The target is the class I hydrophobin SC4 from Schizophyllum commune.

Target sequence: AGQACNSGPVQCCNETTTVANAQKQGLLGGLLGVVVGPITGLVGLNCSPISVVGVLTGNSCTAQTVCCDHVTQNGLVNVGCTPISL

Starting antibody Fv: VH: EVQLVQSGAEVKKPGASVKVSCKASGYTFTDYAMHWVRQAPGQGLEWIGGIDPKIDLTKYRQKFQGRVTMTADTSTSTVYMELSSLRSEDTAVYYCARAPKKTPYRPGPGAFDVWGQGTLVTVSS VL: DVQVTQSPSSLSASVGDRVTITCRSSQSHTDSNGIYLLSWYLHKPGKAPQLLIYEVSNRASGVPDRFSGSGSGTDFTLTISSLQPEDFATYYCMQIDDDSITFGQGTKVEIK

Computed backbone of the complex, before any changes:
């Protein structure tokens, strides 16, 4: 069976923004030493994982659904995020 | 009119497999997940698992893992559930039920809004 | 694993009675917005189950307003304010969690 994201569970994020904007807002300060390699894609803010059962029942997310490469600070700041359509 | 129409009753011996079909009509098939629920005689409803036919994602209740397979054929708008290594306790009416996925305006309701008519599977020696 | 227990297992009532069925879950579960994913179904022999209530308290389309749902945490209630002859059925609650979907064992409502 297929997966919705290759990198982990689908995330439900209150907001997504650009790396540039996240840097201006000071949101990326806690990422040193955690993320290796370039940060690409969107930054997801206040994200929670969406379960497989949640996807299958459509009760997953009223906000933005994304796949993210790296989840940090218990989902407060996630990086490498790409919007997905479920 | 939204309809889920299931295949007919089956009689099987222990150790065999059964494949039940559920044909959907009246809605965009890939916008909904499909779930299977059974009811054994004198028992309540029991969730078996579900499939999202758009992304081919499946989840099965742990007790059925290894014995159940769910597949979808988008060209015929049909979902299949195959249960193998049948036992007498698998005798039940098997229902398909759809779950609305989220829309651009709201999340889905987390419920099964339309159900098939049920398929009796009898496992007896 | 989550267990969902309904009470009572059966009851007898007359047309016009107020009927209350409870559903108790071993674990509280909400989606990311704090919404309890608990629904109620009506099931008559020989028929498919019918959705009555979703997300604790929302009536499904076409469901009469005599049906209402309430609750939070681990305790939920379906109320039928004035029982009608067509309400003679078995009722199930259903809870969604991260790993599975669980039905209560059912409550059979019989007319005296």
């Amino acid at each position: 069976a297929g997966q919705a994201c290759n990198s982990g569970p689908v995330q439900c994020c209150n907001e997504t923004t650009t790396v540039a904007n996240a840097q201006k807002q000071g949101l990326l300060g806690g990422l040193l030493g955690v993320v290796v390699g370039p940060i690409t894609g969107l930054v997801g803010l206040n994200c929670s994982p969406i379960s497989v059962v949640g996807v299958l029942t459509g009760n997953s997310c009223t906000a933005q659904t994304v796949c993210c490469d790296h989840v940090t600070q218990n989902g407060l700041v996630n990086v490498g995020c790409t919007p997905i359509s479920l | 009119e939204v309809q889920l129409v299931q295949s007919g009753a089956e009689v099987k011996k222990p150790g065999a497999s059964v494949k039940v079909s559920c044909k959907a009509s009246g809605y965009t098939f890939t916008d909904y997940a499909m779930h299977w629920v059974r009811q054994a005689p004198g028992q309540g409803l029991e969730w078996i698992g579900g499939i999202d036919p758009k992304i081919d994602l499946t989840k099965y209740r742990q007790k059925f893992q290894g014995r159940v397979t769910m597949t979808a054929d988008t060209s015929t708008s049909t979902v299949y559930m195959e249960l193998s290594s049948l036992r007498s306790e698998d005798t039940a009416v098997y229902y398909c039920a759809r779950a609305p996925k989220k829309t651009p305006y709201r999340p889905g309701p987390g419920a099964f809004d339309v159900w098939g008519q049920g398929t009796l599977v009898t496992v007896s020696s | 694993d989550v267990q969902v227990t309904q009470s009572p297992s059966s009851l007898s009532a007359s047309v016009g009675d107020r009927v209350t069925i409870t559903c108790r879950s071993s674990q509280s579960h909400t989606d990311s917005n704090g919404i309890y994913l608990l629904s109620w179904y009506l099931h008559k022999p020989g028929k498919a189950p019918q959705l009555l209530i979703y997300e604790v308290s929302n009536r499904a389309s076409g469901v009469p307003d005599r049906f209402s749902g309430s609750g939070s945490g681990t305790d939920f209630t379906l109320t039928i304010s004035s029982l009608q002859p067509e309400d003679f059925a078995t009722y199930y609650c259903m809870q969604i969690d991260d790993d599975s979907i669980t039905f209560g064992q059912g409550t059979k409502v019989e007319i005296k």

Every gain, loss and neutral effect described here, like every structure, is computed rather than measured.

The first mutant carries H:G110N in CDR-H3 (H: and L: mark the antibody's heavy and light chains, target residues have no prefix, and each chain is numbered sequentially). The template, meaning the best design so far, is the starting Fv, which cannot be placed reliably on SC4, so the glycine has no assignable contacts. Predicted affinity is essentially unchanged, and the edit is not kept. The placement is still uncertain with asparagine.

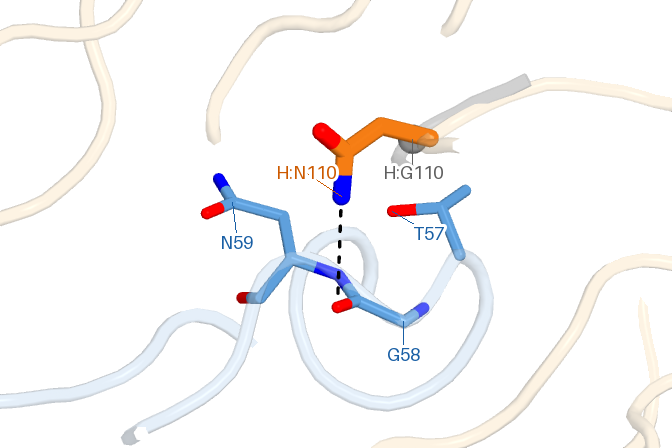
H:G110N near target T57, G58 and N59, with the old side chain in gray, the new one in orange and target residues in blue. Here and below, any dashes link polar atoms that lie close in one sampled model; the text follows the consensus of the predictions, so the two can differ.

The second mutant pairs H:G108S in CDR-H3 with L:S100A in CDR-L3, again at positions without known partners. Predicted affinity decreases slightly. No dependable complex emerges, so the small loss has no structural explanation.

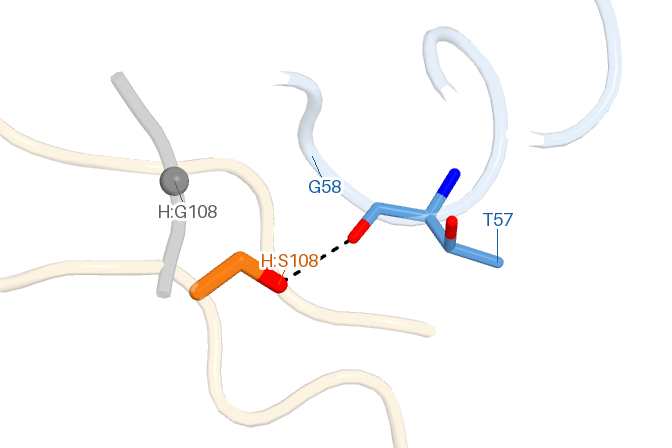
H:G108S beside target T57 and G58.

H:I55L and H:T58F in CDR-H2 are next combined with L:D99V in CDR-L3, replacing residues whose contacts are likewise undefined. The set is predicted to be tolerated, with no real gain, and the template stays. The added hydrophobic surface does not settle the antibody on any site.

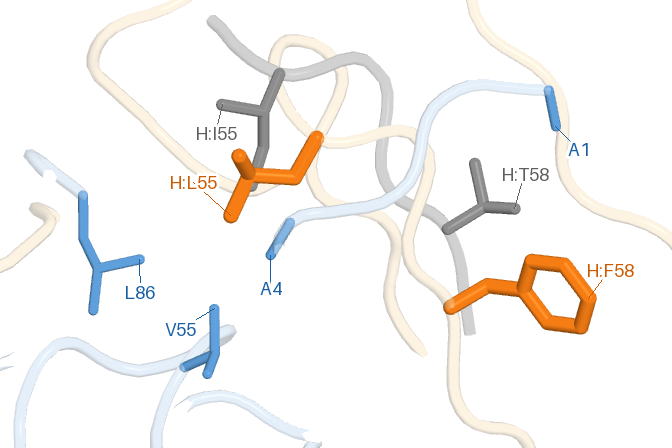
H:I55L and H:T58F with target A1, A4, V55 and L86.

H:K101I exchanges a CDR-H3 lysine of unknown contacts for a branched, uncharged side chain. This edit is expected to hurt. The charge or flexibility of lysine may be useful here, but neither complex is certain enough to show how.

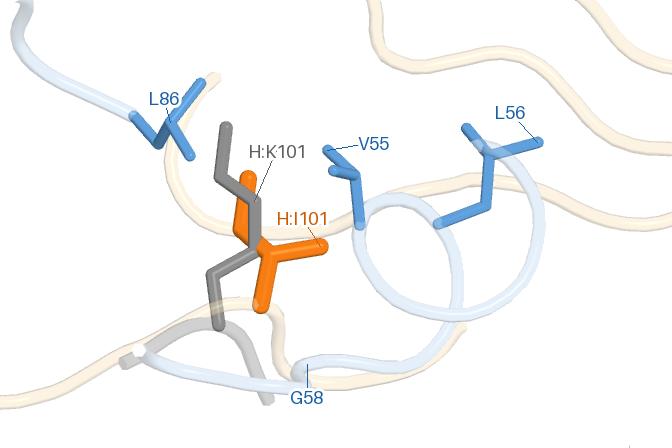
H:K101I with target V55, L56, G58 and L86.

The next mutant alters all three heavy-chain loops through H:A33V, H:D52T and H:P107H, none at a position with established partners. Its predicted affinity is lower than the template's. The binding mode remains unresolved, and the loss cannot be assigned to one edit.

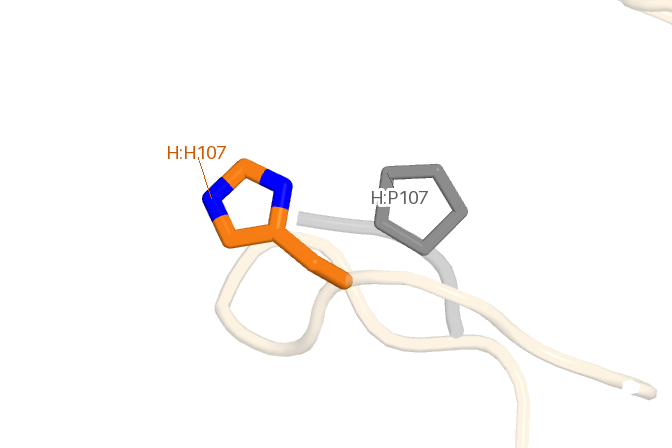
H:P107H, with the old binder laid onto the new pose and no target residue near enough to draw.

H:G50W, H:K102H and L:S100F introduce aromatic rings into CDR-H2, CDR-H3 and CDR-L3, where the original residues have no trustworthy contacts. Together they are predicted to be damaging. Large rings in place of glycine and serine could crowd the loops, although without a credible complex this is conjecture.

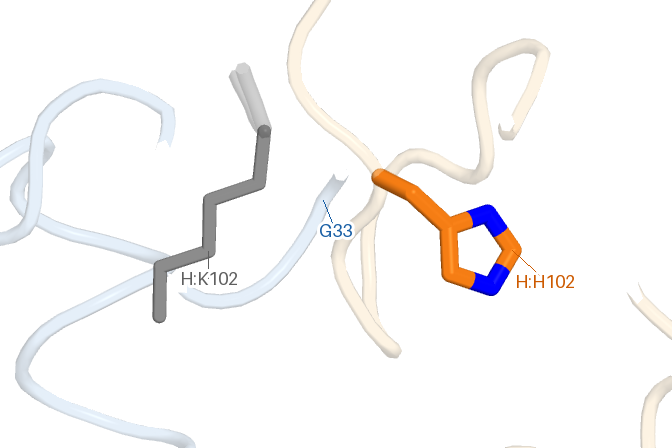
H:K102H near target G33, with the old binder laid onto the new pose.

H:D52Y in CDR-H2 is then tried with H:G108S, still on the starting Fv with its undefined contacts. Predicted affinity increases greatly, and this mutant becomes the template. A defined interface now appears, in which H:Y52 rests against target V55 and L86, while H:S108 lies against G58 and hydrogen-bonds to the backbone of T57 and G58. An aromatic ring plausibly suits those aliphatic side chains much better than a carboxylate, which is costly to remove from water. H:G108S brought no gain alongside L:S100A, which points toward the tyrosine, but neither edit is tested alone and they may cooperate.

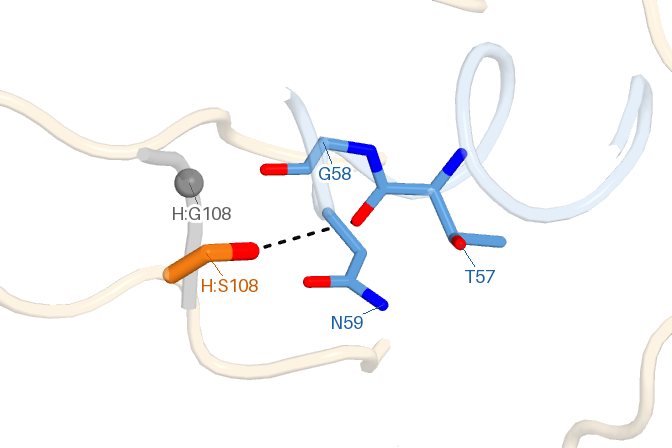
H:G108S with target T57, G58 and N59.

The following mutant combines H:I55L, L:S32I and L:S100A. In the template, H:I55 only grazes A4, V55, S85 and L86, L:S100 grazes V53, and L:S32 in CDR-L1 has no persistent partner. The combination is predicted to be advantageous, and all three edits are carried forward. H:L55 and L:A100 remain as peripheral as their predecessors, whereas L:I32 now sits against C12, S60 and C61. Elsewhere, H:L57 loses its contact with target L56. The new nonpolar contact around the cysteines is the likeliest source of the gain, although this mutant does not isolate it.

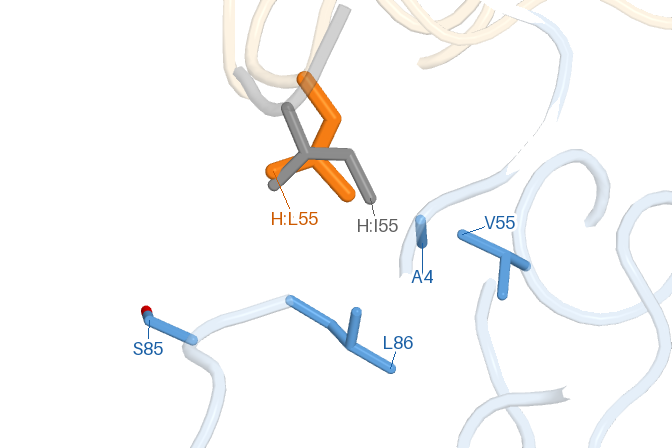
H:I55L with target A4, V55, S85 and L86.

H:L57F enlarges a CDR-H2 leucine that nestles among target G2, Q3, A4, V52 and V55. Predicted affinity decreases sharply, and the antibody can no longer be placed with confidence. The leucine appears to fill a space between the target's N-terminus and its helical segment that cannot accept a larger, rigid ring.

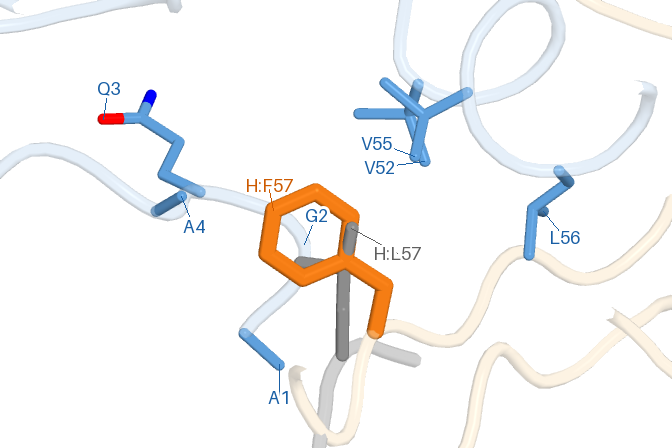
H:L57F among target A1, G2, Q3, A4, V52, V55 and L56.

H:Y52N and H:Y105P replace two tyrosines. H:Y52 contacts V55 and L86 and hydrogen-bonds to the L86 backbone, while H:Y105 makes no lasting contact with SC4. The pair is expected to hurt. H:N52 preserves the hydrogen bond but gives up the nonpolar contacts, and H:K102 loses its backbone bonds to G58 and C61, despite new contacts from H:L55 and L:I101. This suggests that the ring at H:52 matters beyond its hydrogen bond, though proline may also distort CDR-H3.

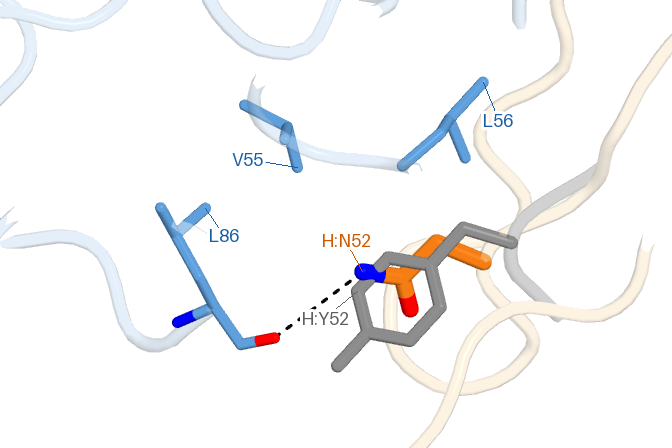
H:Y52N with target V55, L56 and L86.

H:A99Y is a single edit at the base of CDR-H3, where alanine touches T57. Predicted affinity is slightly higher, and the tyrosine joins the template. It reaches G58 as well as T57, and H:K101 gains a hydrogen bond to the backbone of target L86. In exchange, H:K59 loses contact with target L56, and the bonds from H:K102 to C61 and from H:S108 to T57 disappear. This trade may explain why the benefit is small.

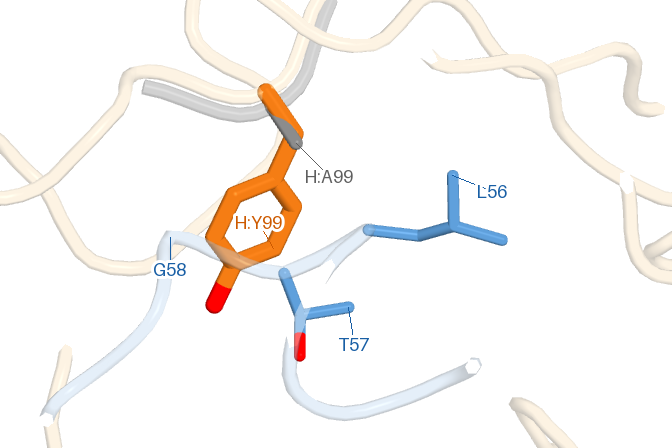
H:A99Y with target L56, T57 and G58.

H:Y99T is next paired with L:D98L. The tyrosine lies against T57 and G58, and the CDR-L3 aspartate touches and hydrogen-bonds to S51. Predicted affinity decreases. H:T99 contacts only T57, and L:L98 stays against S51 but can bond to it only through its backbone. In CDR-H2, H:T58 shifts its bonds from A1 to G2 and H:K54 loses contact with target L86. Removing a polar partner for the S51 hydroxyl is a plausible cost, but its effect cannot be separated from that of the threonine.

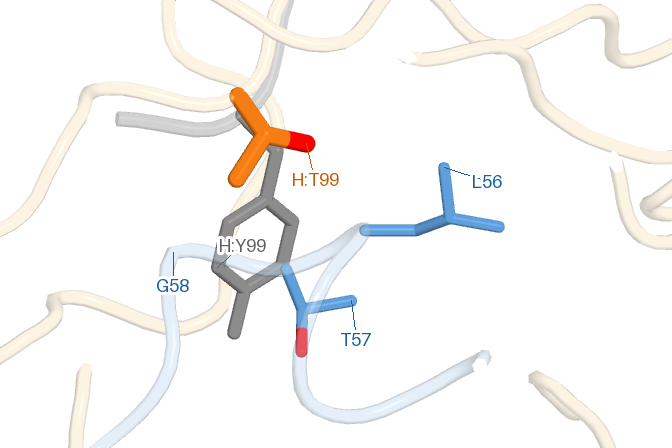
H:Y99T with target L56, T57 and G58.

H:Y99A and L:I32S restore two starting residues, removing the ring that covers T57 and G58 and the isoleucine that meets C12, S60 and C61. The double reversion is predicted to be damaging. H:A99 only brushes L56 and T57, while L:S32 hydrogen-bonds to S60 but leaves the cysteines, and L:D98 loses its bond to S51. Because alanine and tyrosine at H:99 differed only slightly on their own, the clearer loss here supports a contribution from L:I32.

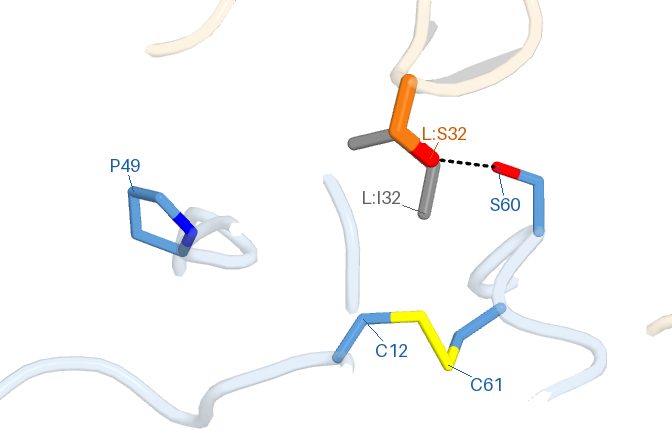
L:I32S with target C12, P49, S60 and C61.

H:H35N and H:K59M both alter residues facing the target's helical segment. H:H35 in CDR-H1 lies against L56 and hydrogen-bonds to its backbone, and H:K59 in CDR-H2 runs along V52 and V53. Predicted affinity is far lower, and the complex loses its defined arrangement. Asparagine may be too short to reproduce the histidine's bond, whereas methionine could in principle mimic the lysine's aliphatic stem. That makes H:H35N the stronger suspect, without excluding an effect of the lost charge.

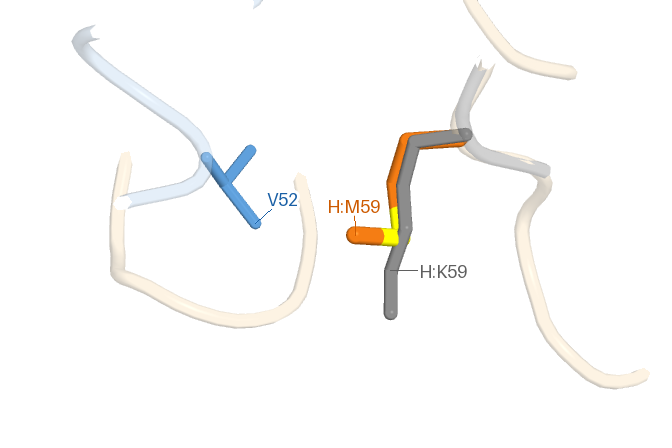
H:K59M near target V52, with the old binder laid onto the new pose.

In the next mutant, H:A33D replaces an alanine that touches target L56, and H:L55I reverts a leucine lying at the fringe of A4, S85 and L86. These edits are expected to hurt severely. No reliable placement survives. Since isoleucine at H:55 was compatible with a defined interface earlier, the probable cause is the aspartate, which would press a charge against a hydrophobic target side chain.

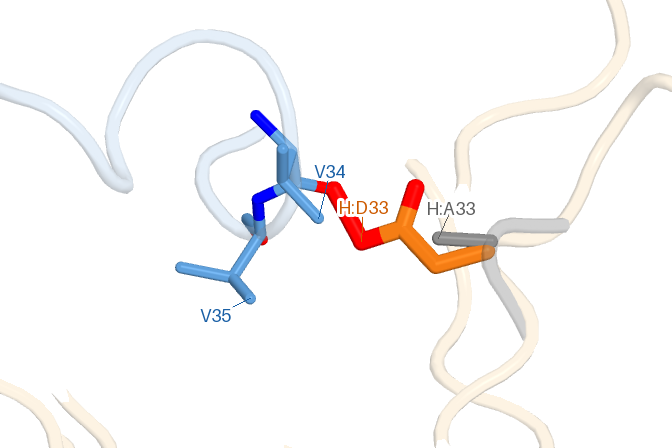
H:A33D near target V34 and V35, with the old binder laid onto the new pose.

H:Y99T returns together with L:D31N and L:I32E. In the template, H:Y99 covers T57 and G58, L:D31 touches and hydrogen-bonds to S60, and L:I32 meets C12, S60 and C61. Predicted affinity is lower for this mutant. H:T99 again reaches only T57, and L:N31 touches S60 without the bond. L:E32 keeps contact with the cysteines and bonds to S60 and the C61 backbone, while several CDR-H2 contacts rearrange. The new bonds may not repay the cost of partly burying a glutamate, although the other edits could share responsibility.

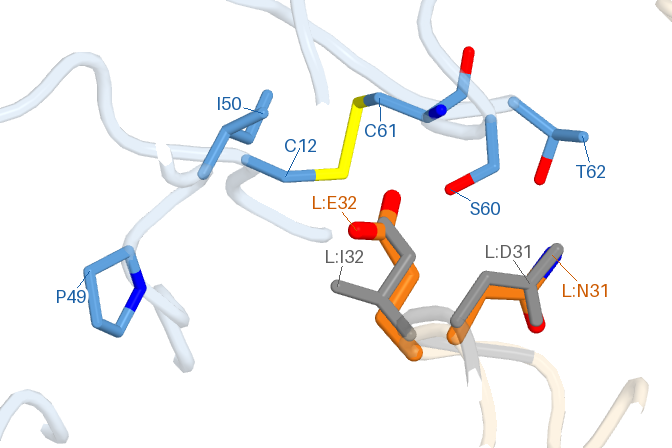
L:I32E and L:D31N with target C12, P49, I50, S60, C61 and T62.

H:Y99V changes only the tyrosine lying over T57 and G58. Valine is predicted to be tolerated, with about the same computed affinity, and the template keeps its tyrosine. H:V99 touches T57 alone. H:L57 and H:K59 regain target L56 and H:K102 regains its bond to C61, while H:Y52 leaves V55 and the bonds from H:K101 to L86 and from H:K102 to G58 are lost. These shifts seem to balance, implying that a ring is not essential at H:99. They also caution against attributing the losses in the threonine mutants simply to a smaller side chain.

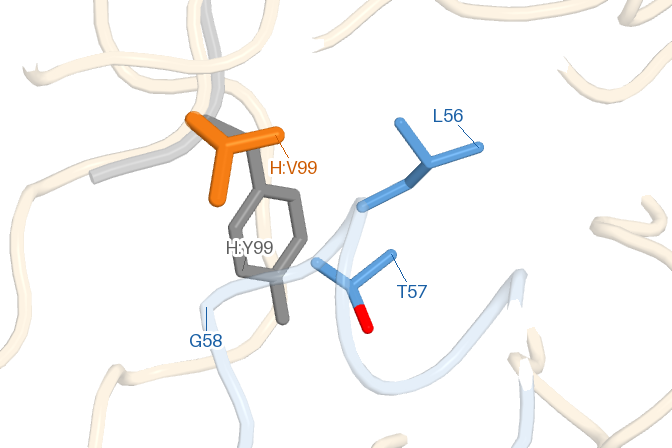
H:Y99V with target L56, T57 and G58.

H:L55Y and L:D99I change two marginal residues, the leucine skimming A4, S85 and L86 and the aspartate skimming V53. With this pair, predicted affinity decreases. H:Y55 settles against A4 and I84 and hydrogen-bonds to the S85 backbone, while L:I99 remains marginal. However, H:Y52 and H:K54 both lose their packing against target L86, and H:L57 loses G2. The larger ring may win its contacts at the expense of its neighbours, though removal of the light-chain charge could also contribute.

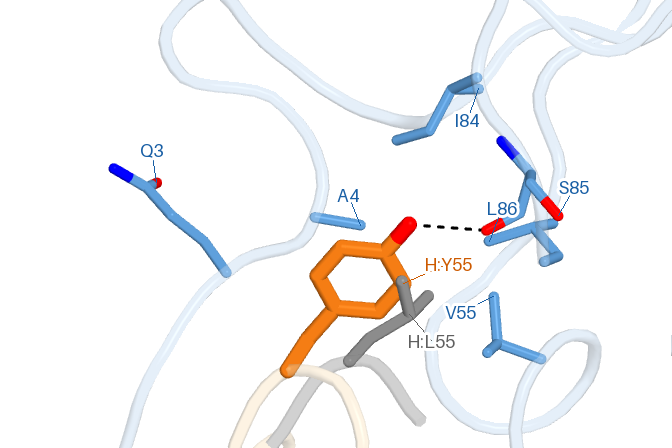
H:L55Y with target Q3, A4, V55, I84, S85 and L86.

The best design overall is therefore the template established by H:A99Y, which also carries H:D52Y, H:I55L, H:G108S, L:S32I and L:S100A. Its predicted affinity is far higher than that of the starting Fv, and its interface is modelled with moderate confidence.

Final antibody Fv: VH: EVQLVQSGAEVKKPGASVKVSCKASGYTFTDYAMHWVRQAPGQGLEWIGGIYPKLDLTKYRQKFQGRVTMTADTSTSTVYMELSSLRSEDTAVYYCARYPKKTPYRPSPGAFDVWGQGTLVTVSS VL: DVQVTQSPSSLSASVGDRVTITCRSSQSHTDINGIYLLSWYLHKPGKAPQLLIYEVSNRASGVPDRFSGSGSGTDFTLTISSLQPEDFATYYCMQIDDDAITFGQGTKVEIK

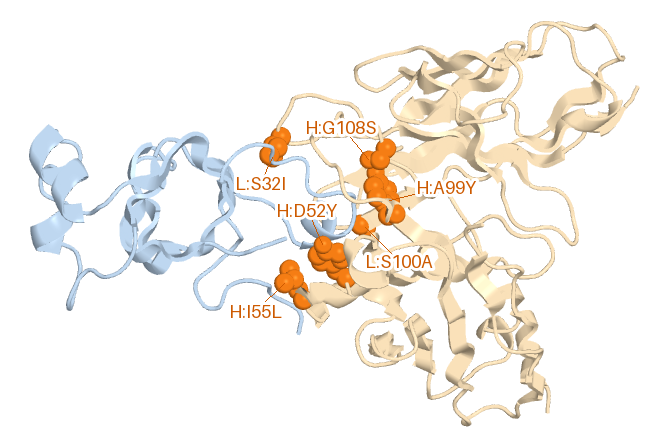
The whole final complex, with the target in pale blue, the binder in pale orange and side chains that differ from the start as orange spheres.

Taken together, the predictions favor a binder that surrounds the hydrophobic helical residues V52, V53, V55 and L56 of SC4, and its nearby termini, with closely fitted heavy-chain side chains. They favor an aromatic ring at H:52 against V55 and L86, leucine at H:57 between the helix and the N-terminus, and a small uncharged residue at H:33 with histidine at H:35 against L56. Lysine is best retained at H:59 along V52 and V53, and at H:101, which bonds to the L86 backbone. H:K54 and H:T58 add hydrogen bonds to S85 and A1.

Along the target loop from T57 to C61, the predictions favor a mixture of nonpolar contact and hydrogen bonding. A hydrophobic residue at L:32 covers C12 and C61, L:D31 and L:N33 bond to S60, L:I96 meets T57, and the H:K102 backbone pairs with G58, while L:D98 provides a polar partner for nearby S51. H:99 is more permissive, with tyrosine slightly ahead of alanine and about level with valine. The clearest thing to avoid is phenylalanine at H:57. On the less direct evidence of combined edits, the predictions also disfavor an acidic residue at H:33 or L:32, replacing H:H35 and H:K59 together, removing the polar side chain at L:98, and bulk at H:55 that gains peripheral contacts while loosening the hold on L86.